# Designing a minibinder against a Bacillus PAS fold-4 domain

Target, a PAS fold-4 domain-containing protein from an unclassified Bacillus: MMTLVSNSNLSLNKENQLINHVDLHEVFNNMAEGCYYLNSKMEFVFINKAAEAMIEKPKKELIGVCMWNALPNYVNTDVYHYYNKAYNEQKIQSFETITEYSLIPYEIKVIPDQNGILAIFSNISER

Starting minibinder, 83 residues: MKKIDIDKLSEKELDELIEVLIEELAKRGVVKIIKDDGVKIPQRKTKDGKYEVIDIFKSKNLSKKELVYAVIILILIAIEEQQ

Modelled complex:
Amino acid sequence: MMTLVSNSNLSLNKENQLINHVDLHEVFNNMAEGCYYLNSKMEFVFINKAAEAMIEKPKKELIGVCMWNALPNYVNTDVYHYYNKAYNEQKIQSFETITEYSLIPYEIKVIPDQNGILAIFSNISER
Amino acid sequence: MKKIDIDKLSEKELDELIEVLIEELAKRGVVKIIKDDGVKIPQRKTKDGKYEVIDIFKSKNLSKKELVYAVIILILIAIEEQQ
Repeated sequence: MMTLVSNSNLSLNKENQLINHVDLHEVFNNMAEGCYYLNSKMEFVFINKAAEAMIEKPKKELIGVCMWNALPNYVNTDVYHYYNKAYNEQKIQSFETITEYSLIPYEIKVIPDQNGILAIFSNISER
Repeated sequence: MKKIDIDKLSEKELDELIEVLIEELAKRGVVKIIKDDGVKIPQRKTKDGKYEVIDIFKSKNLSKKELVYAVIILILIAIEEQQ
């Protein structure tokens, strides 16, 4: 029984082969947006290369570390507030923030699941 | 391994990719796919035993690209937990 149906013959969506041939880690690490996932203790589980560059710390220093301990300057910001709100209310949060160092405006979308939160960072300088 | 550039996909290609990724979530037990009026709706089991649509599929604040990223991460989490 076919569980996936495409309305086109596009090579991107070959049935039975697409997900088996997609390196999801490669897609995650080559995303333009910064992205990371925090568990219920707010410890880094996944972080992509764009997020490493924006944080200016390699993932080996972050994985397994509580974000508020690794990045204590964020504790007094909207980041702390909205991350906790997203997780505690189990509702997506979206907010804008400006980094202190480079004054780059970002939109952060915080997406909770039952075990943590996903953060996606979009540079909005061109809005 | 096939390399996909999410930023170069058309809206139709994004829709097709989203379907494939949702089926992968279902294969891994993260969601159960329920058809409603011909539309595939991924739902997770709540703690009271009912099924609900995951917020990322209900949110008006996510673009299709952002939805793709979110589903990819949910799959990666499931992979990590199953090892």

The site combines a hydrophobic surface (target L24, V27, F28, Y37 and F46) with a stretch of strand carrying target K109 and I111. The binder lays its second helix across this surface, while its N-terminus runs beside target H21 to D23. Every structure and binding outcome here is computed, not measured. Each variant is built on, and compared with, the best design so far, called the incumbent.

## Helix 2 and the hydrophobic surface

The first variant swaps E to M at position 80, where the binder's glutamate rests against target F46. The binder is predicted to hold the target no differently. Methionine touches both V45 and F46 of the target, and in a shifted pose binder R44 meets target Q114 and binder D55 hydrogen-bonds to the backbone of target I92. Extra nonpolar contact here seems to buy little, and the swap is dropped.

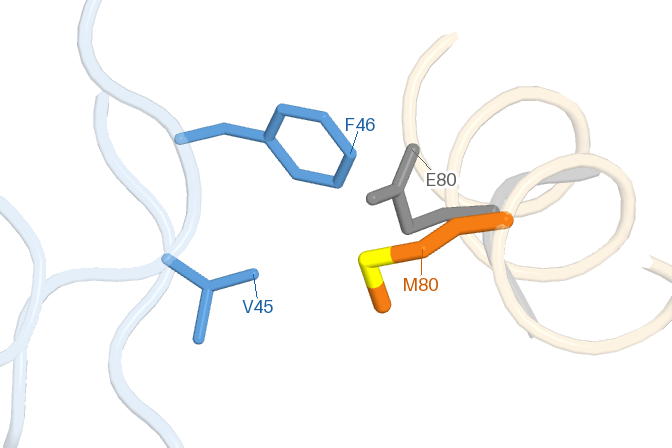
E to M at position 80 beside target V45 and F46, with the old side chain gray, the new one orange and target residues blue. These views use one predicted model apiece and draw its polar contacts as dashes; the text goes by what most predictions agree on, which may be fewer bonds.

The next variant combines E to K at position 16, which has no steady partner, with E to Q at position 66, which forms a salt bridge with target K109. The modelled complex seems just as tightly bound, so the incumbent stands. Binder K16 finds no partner either, while Q66 hydrogen-bonds to target K109 and S122 and touches target I120. These neutral contacts may compensate for the lost charge pair.

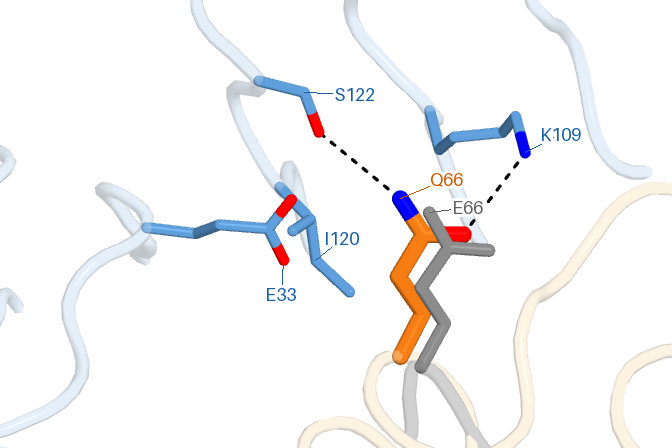
E to Q at position 66, with target E33, K109, I120 and S122.

Binder I77 lies against target Y37 and F46. When I to V at position 77 is modelled, the complex is stabilized, and this variant becomes the incumbent. Valine keeps both aromatic partners with one carbon fewer, perhaps letting the helix settle more comfortably. The pose adjusts and gains the same binder R44 and D55 contacts seen with M80; since they brought no benefit there, they are unlikely to be the whole explanation.

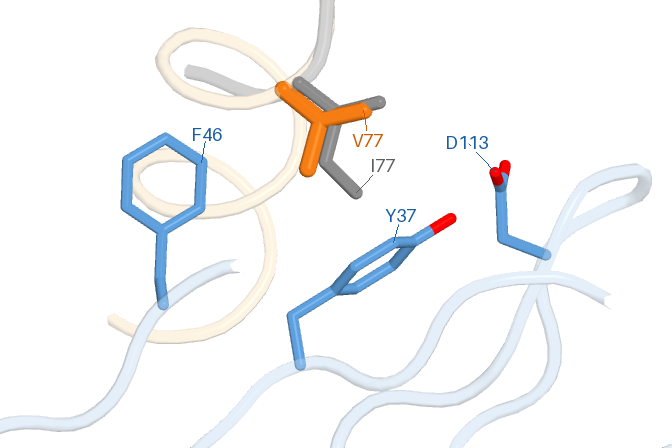
I to V at position 77, with target Y37, F46 and D113.

Two swaps follow together: Y to L at position 69 and L to K at position 74. The tyrosine contacts target M31 and hydrogen-bonds to target E33, and the leucine leans on target D113. Predicted binding is flat against the incumbent, and neither is kept. Binder L69 nestles among target F28, M31, C35 and I120, but K74 only grazes target D113, and binder R44 loses its salt bridge to that aspartate. Nonpolar gains may offset polar losses.

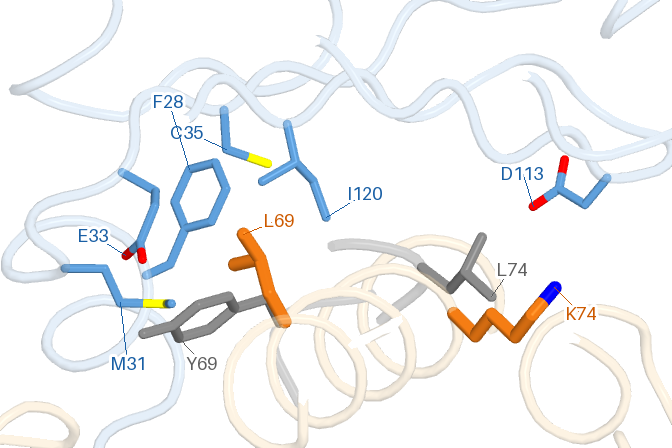
Y to L at position 69 and L to K at position 74, with target F28, M31, E33, C35, D113 and I120.

## The rim of the interface

Binder N61 hydrogen-bonds through its backbone to target K109. The swap N to D at position 61 leaves the modelled complex about as stable as before and is not retained. The bond survives, as one made by the main chain can, and the added negative charge forms no salt bridge with the lysine.

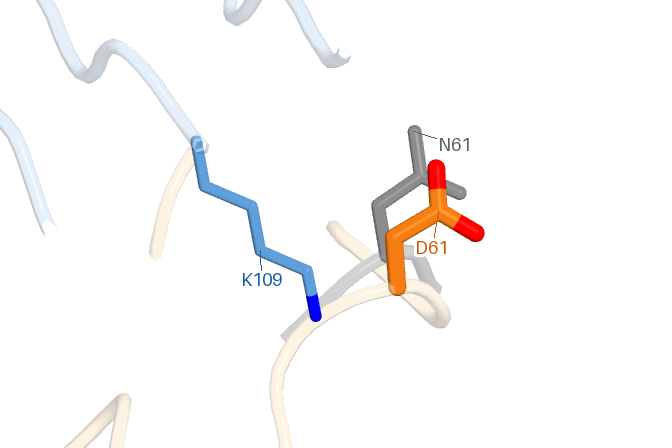
N to D at position 61, with target K109.

In helix 1, E to L at position 19 replaces a glutamate lying near the like charge of target E15. The binder is expected to bind no differently, and the incumbent remains. Leucine makes no lasting contact, and binder I72 slips away from target V27. The repulsion may be mild, as it often is between charges exposed to water.

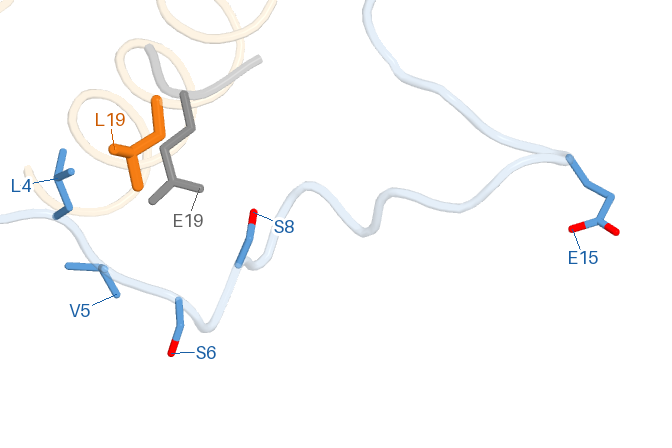
E to L at position 19, with target L4, V5, S6, S8 and E15.

The binder's second strand receives V to A at position 39 and I to V at position 41, neither of which touches the target steadily. With both, the predicted complex seems as tightly bound as before, and they are set aside. The smaller side chains also stay clear of the target. The pose moves and sheds the hydrogen bonds of binder D55 and Y69, suggesting that these are not essential.

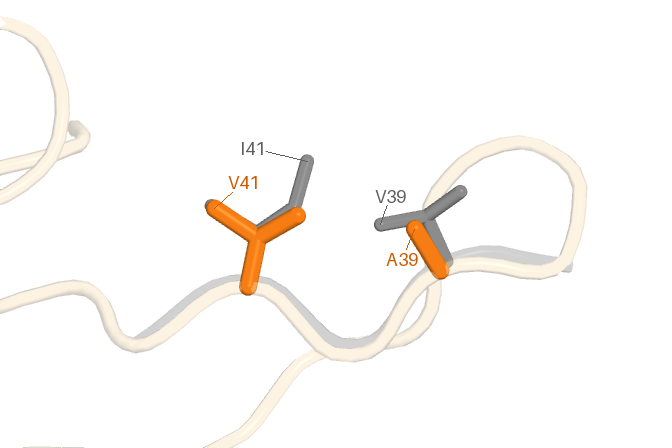
V to A at position 39 and I to V at position 41, with the old binder laid onto the new pose and no target residue close enough to draw.

## Where the two helices meet the target

The next pair is V to A at position 20, where valine contacts target E15 and I19, and I to Y at position 72, where isoleucine sits against target L24 and V27. When these are modelled, the complex is destabilized, and the variant is rejected. Binder A20 loses its partners. Binder Y72 keeps target L24 and hydrogen-bonds to the backbone of target H25 but gives up V27, while binder R44 parts from target D113 and Q114. A bulky ring may fit this spot poorly, although the variant cannot separate the two swaps.

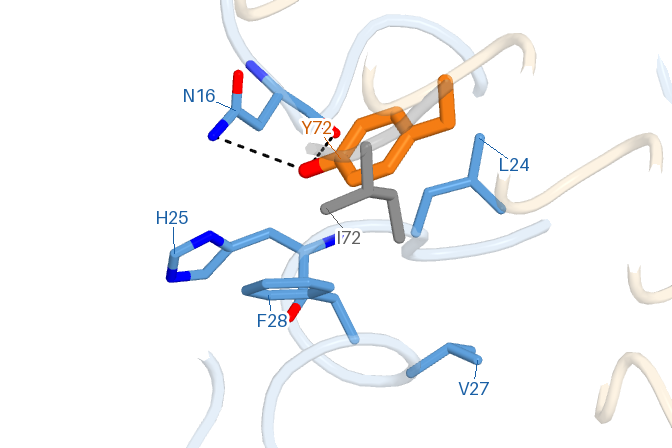
I to Y at position 72, with target N16, L24, H25, V27 and F28.

Another variant pairs K to Q at position 64, which lacks a steady partner, with E to N at position 80, beside target F46. Computed binding is level with the incumbent, which stays. Binder Q64 remains unengaged and N80 still touches target F46. With glutamate, methionine and asparagine faring alike, position 80 appears permissive.

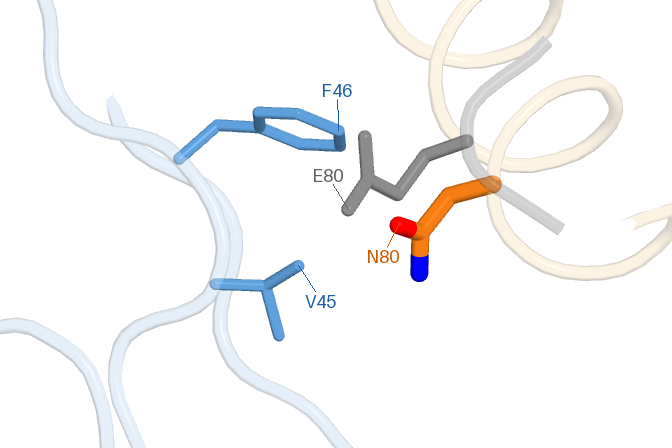
E to N at position 80, with target V45 and F46.

E to A at position 19, again removing the charge near target E15, comes with F to H at position 57, a loop residue without steady target contact. The pair is predicted to destabilize the complex and is discarded. Neither new side chain engages the target, and binder R44 trades target D113 and Q114 for the backbone of target P112. The contacts offer no clear explanation. Since leucine is tolerated at 19, binder F57 may help support its own loop, but that is untested.

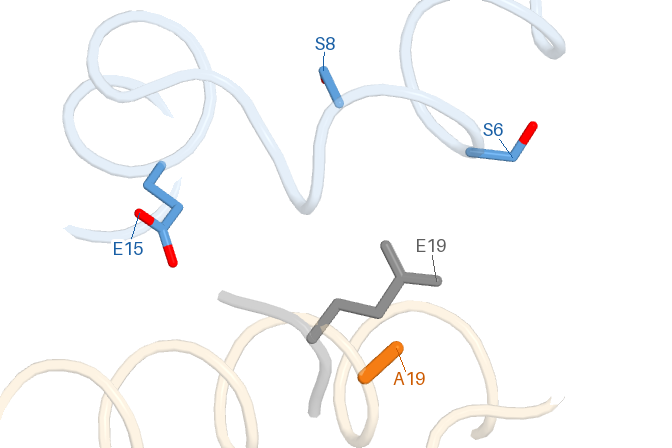
E to A at position 19, with target S6, S8 and E15.

## Loops and charged edges

D to P at position 55 is tried with Y to K at position 69. The aspartate touches target I92 and hydrogen-bonds to its backbone; the tyrosine contacts target M31 and E33. The binder is predicted to bind better, and both swaps enter the incumbent. Binder P55 rests against target P112 and may stiffen its loop. Binder K69 keeps target M31, which suits its long aliphatic stem, and forms a salt bridge with target E33. Either change could account for the gain.

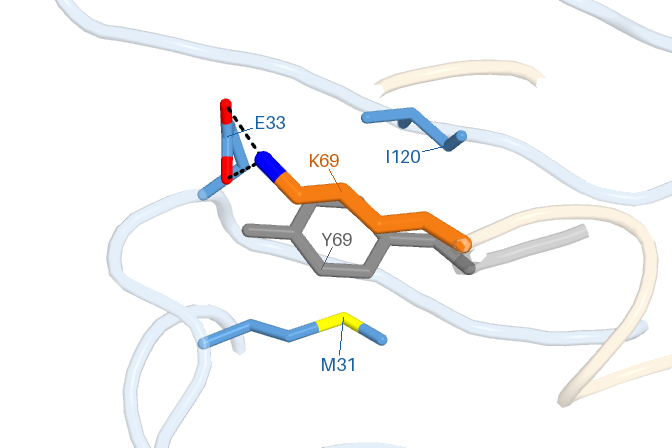
Y to K at position 69, with target M31, E33 and I120.

Binder K47 only brushes target Q114. With K to N at position 47, the modelled complex seems just as tightly bound, and lysine stays. Asparagine makes the same glancing contact, so this position probably contributes little.

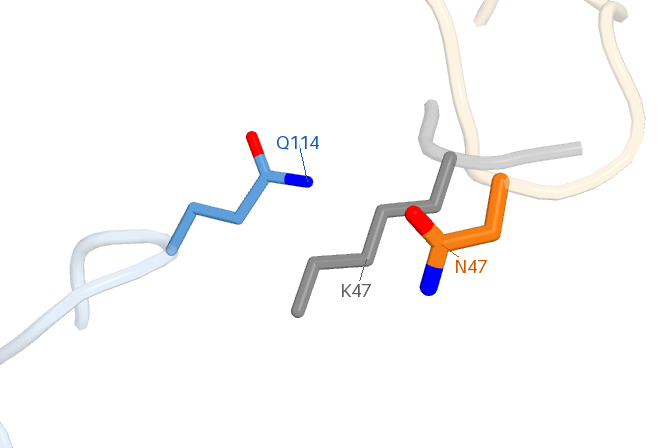
K to N at position 47, with target Q114.

Helix 1 then takes E to Q at position 16 and E to H at position 23, both without steady partners. When these are modelled, the complex is essentially unaffected, and neither is adopted. Binder Q16 skims target N7 and E15, and H23 hydrogen-bonds to target N16. An exposed hydrogen bond may do little more than replace one to water.

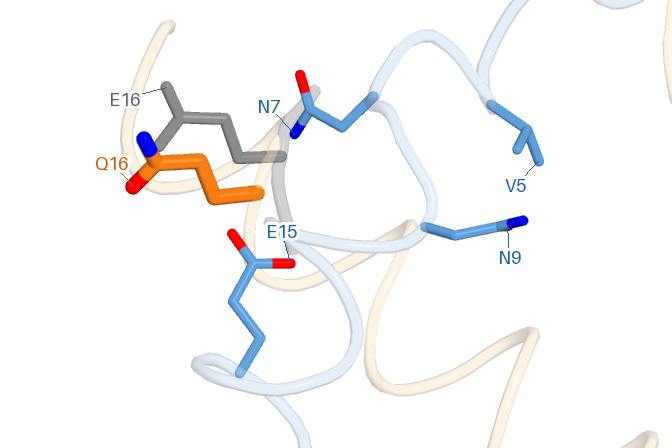
E to Q at position 16, with target V5, N7, N9 and E15.

V to A at position 20 now returns alone, in an incumbent whose valine has no persistent target contact. Predicted binding is flat, and valine is retained. In a shifted pose, alanine touches target L18. This tolerance points to tyrosine at binder position 72 as the likelier cause of the earlier loss, though the incumbent has since changed.

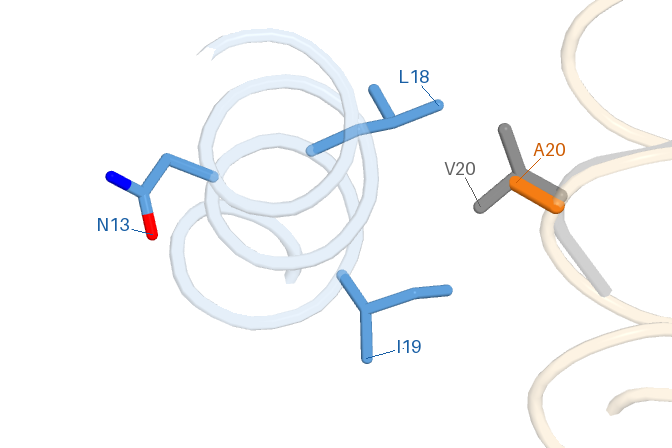
V to A at position 20, with target N13, L18 and I19.

Binder D7 lies near the like charge of target E33. The swap D to E at position 7 leaves the computed stability about the same and is not kept. The longer side chain is still negative and still near target E33, so any repulsion presumably persists.

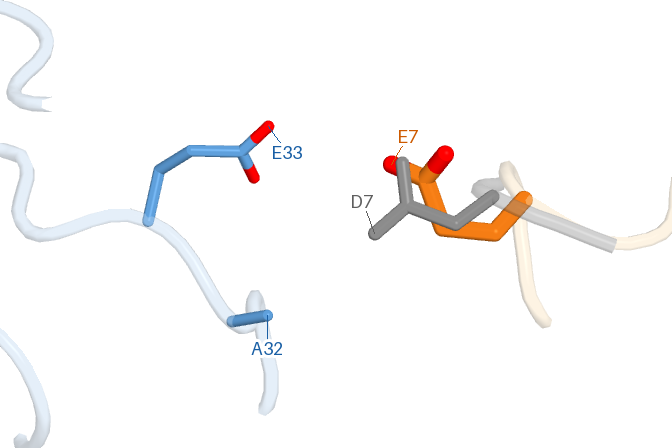
D to E at position 7, with target A32 and E33.

T to N at position 46, where the binder's threonine grazes target Q114, is combined with I to A at position 56, where isoleucine lies against target I111. The binder is predicted to bind better, and both swaps are kept. Binder N46 still only grazes target Q114, and A56 lightly touches target I92 and I111. As the pose shifts, binder K45 gains a backbone hydrogen bond to target Q114, and binder R44 loses its bond to target Q90. A smaller residue at 56 may let the neighbouring strand reseat, but neither swap is tested alone.

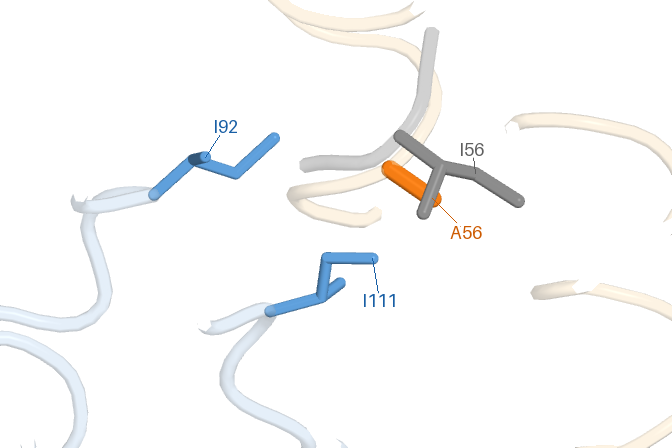
I to A at position 56, with target I92 and I111.

## What the target wants

The best design carries T to N at 46, D to P at 55, I to A at 56, Y to K at 69 and I to V at 77. It is predicted to bind far better than the start, with a confidently modelled interface.

Final sequence: MKKIDIDKLSEKELDELIEVLIEELAKRGVVKIIKDDGVKIPQRKNKDGKYEVIPAFKSKNLSKKELVKAVIILILVAIEEQQ

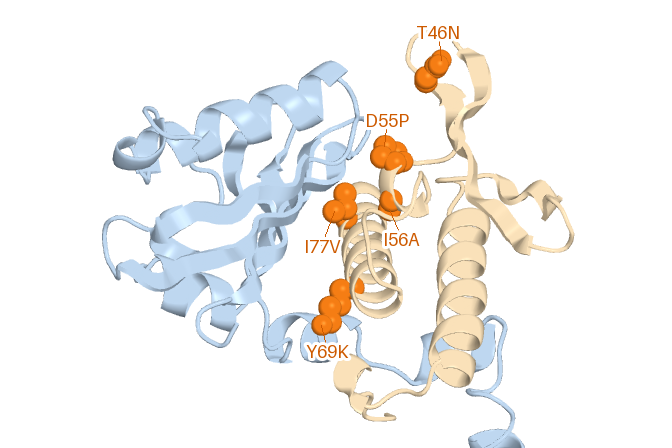
The final complex, with the target pale blue, the binder pale orange and side chains that differ from the start as orange spheres.

The predictions favor an aliphatic face on helix 2. Binder I72, I73, I75, L76 and V77 cover target L24, F28, Y37 and F46, with valine preferred to isoleucine at 77. Most of these positions are never varied, so their importance is inferred from contacts.

Around that core, the favored design pairs binder K69 with target E33, binder E66 with target K109 and binder R44 with target D113, although glutamine appears tolerated at 66. Backbone hydrogen bonds from binder K2, K45 and N61 secure the edges. Beside target I111 and P112, it places the compact binder residues P55 and A56, each introduced with a companion swap.

The predictions argue against tyrosine at binder position 72 and, less certainly, against histidine at 57. They offer little reward for the rim swaps tried at binder positions 7, 16, 23, 47, 64 and 80, even where a new contact appears.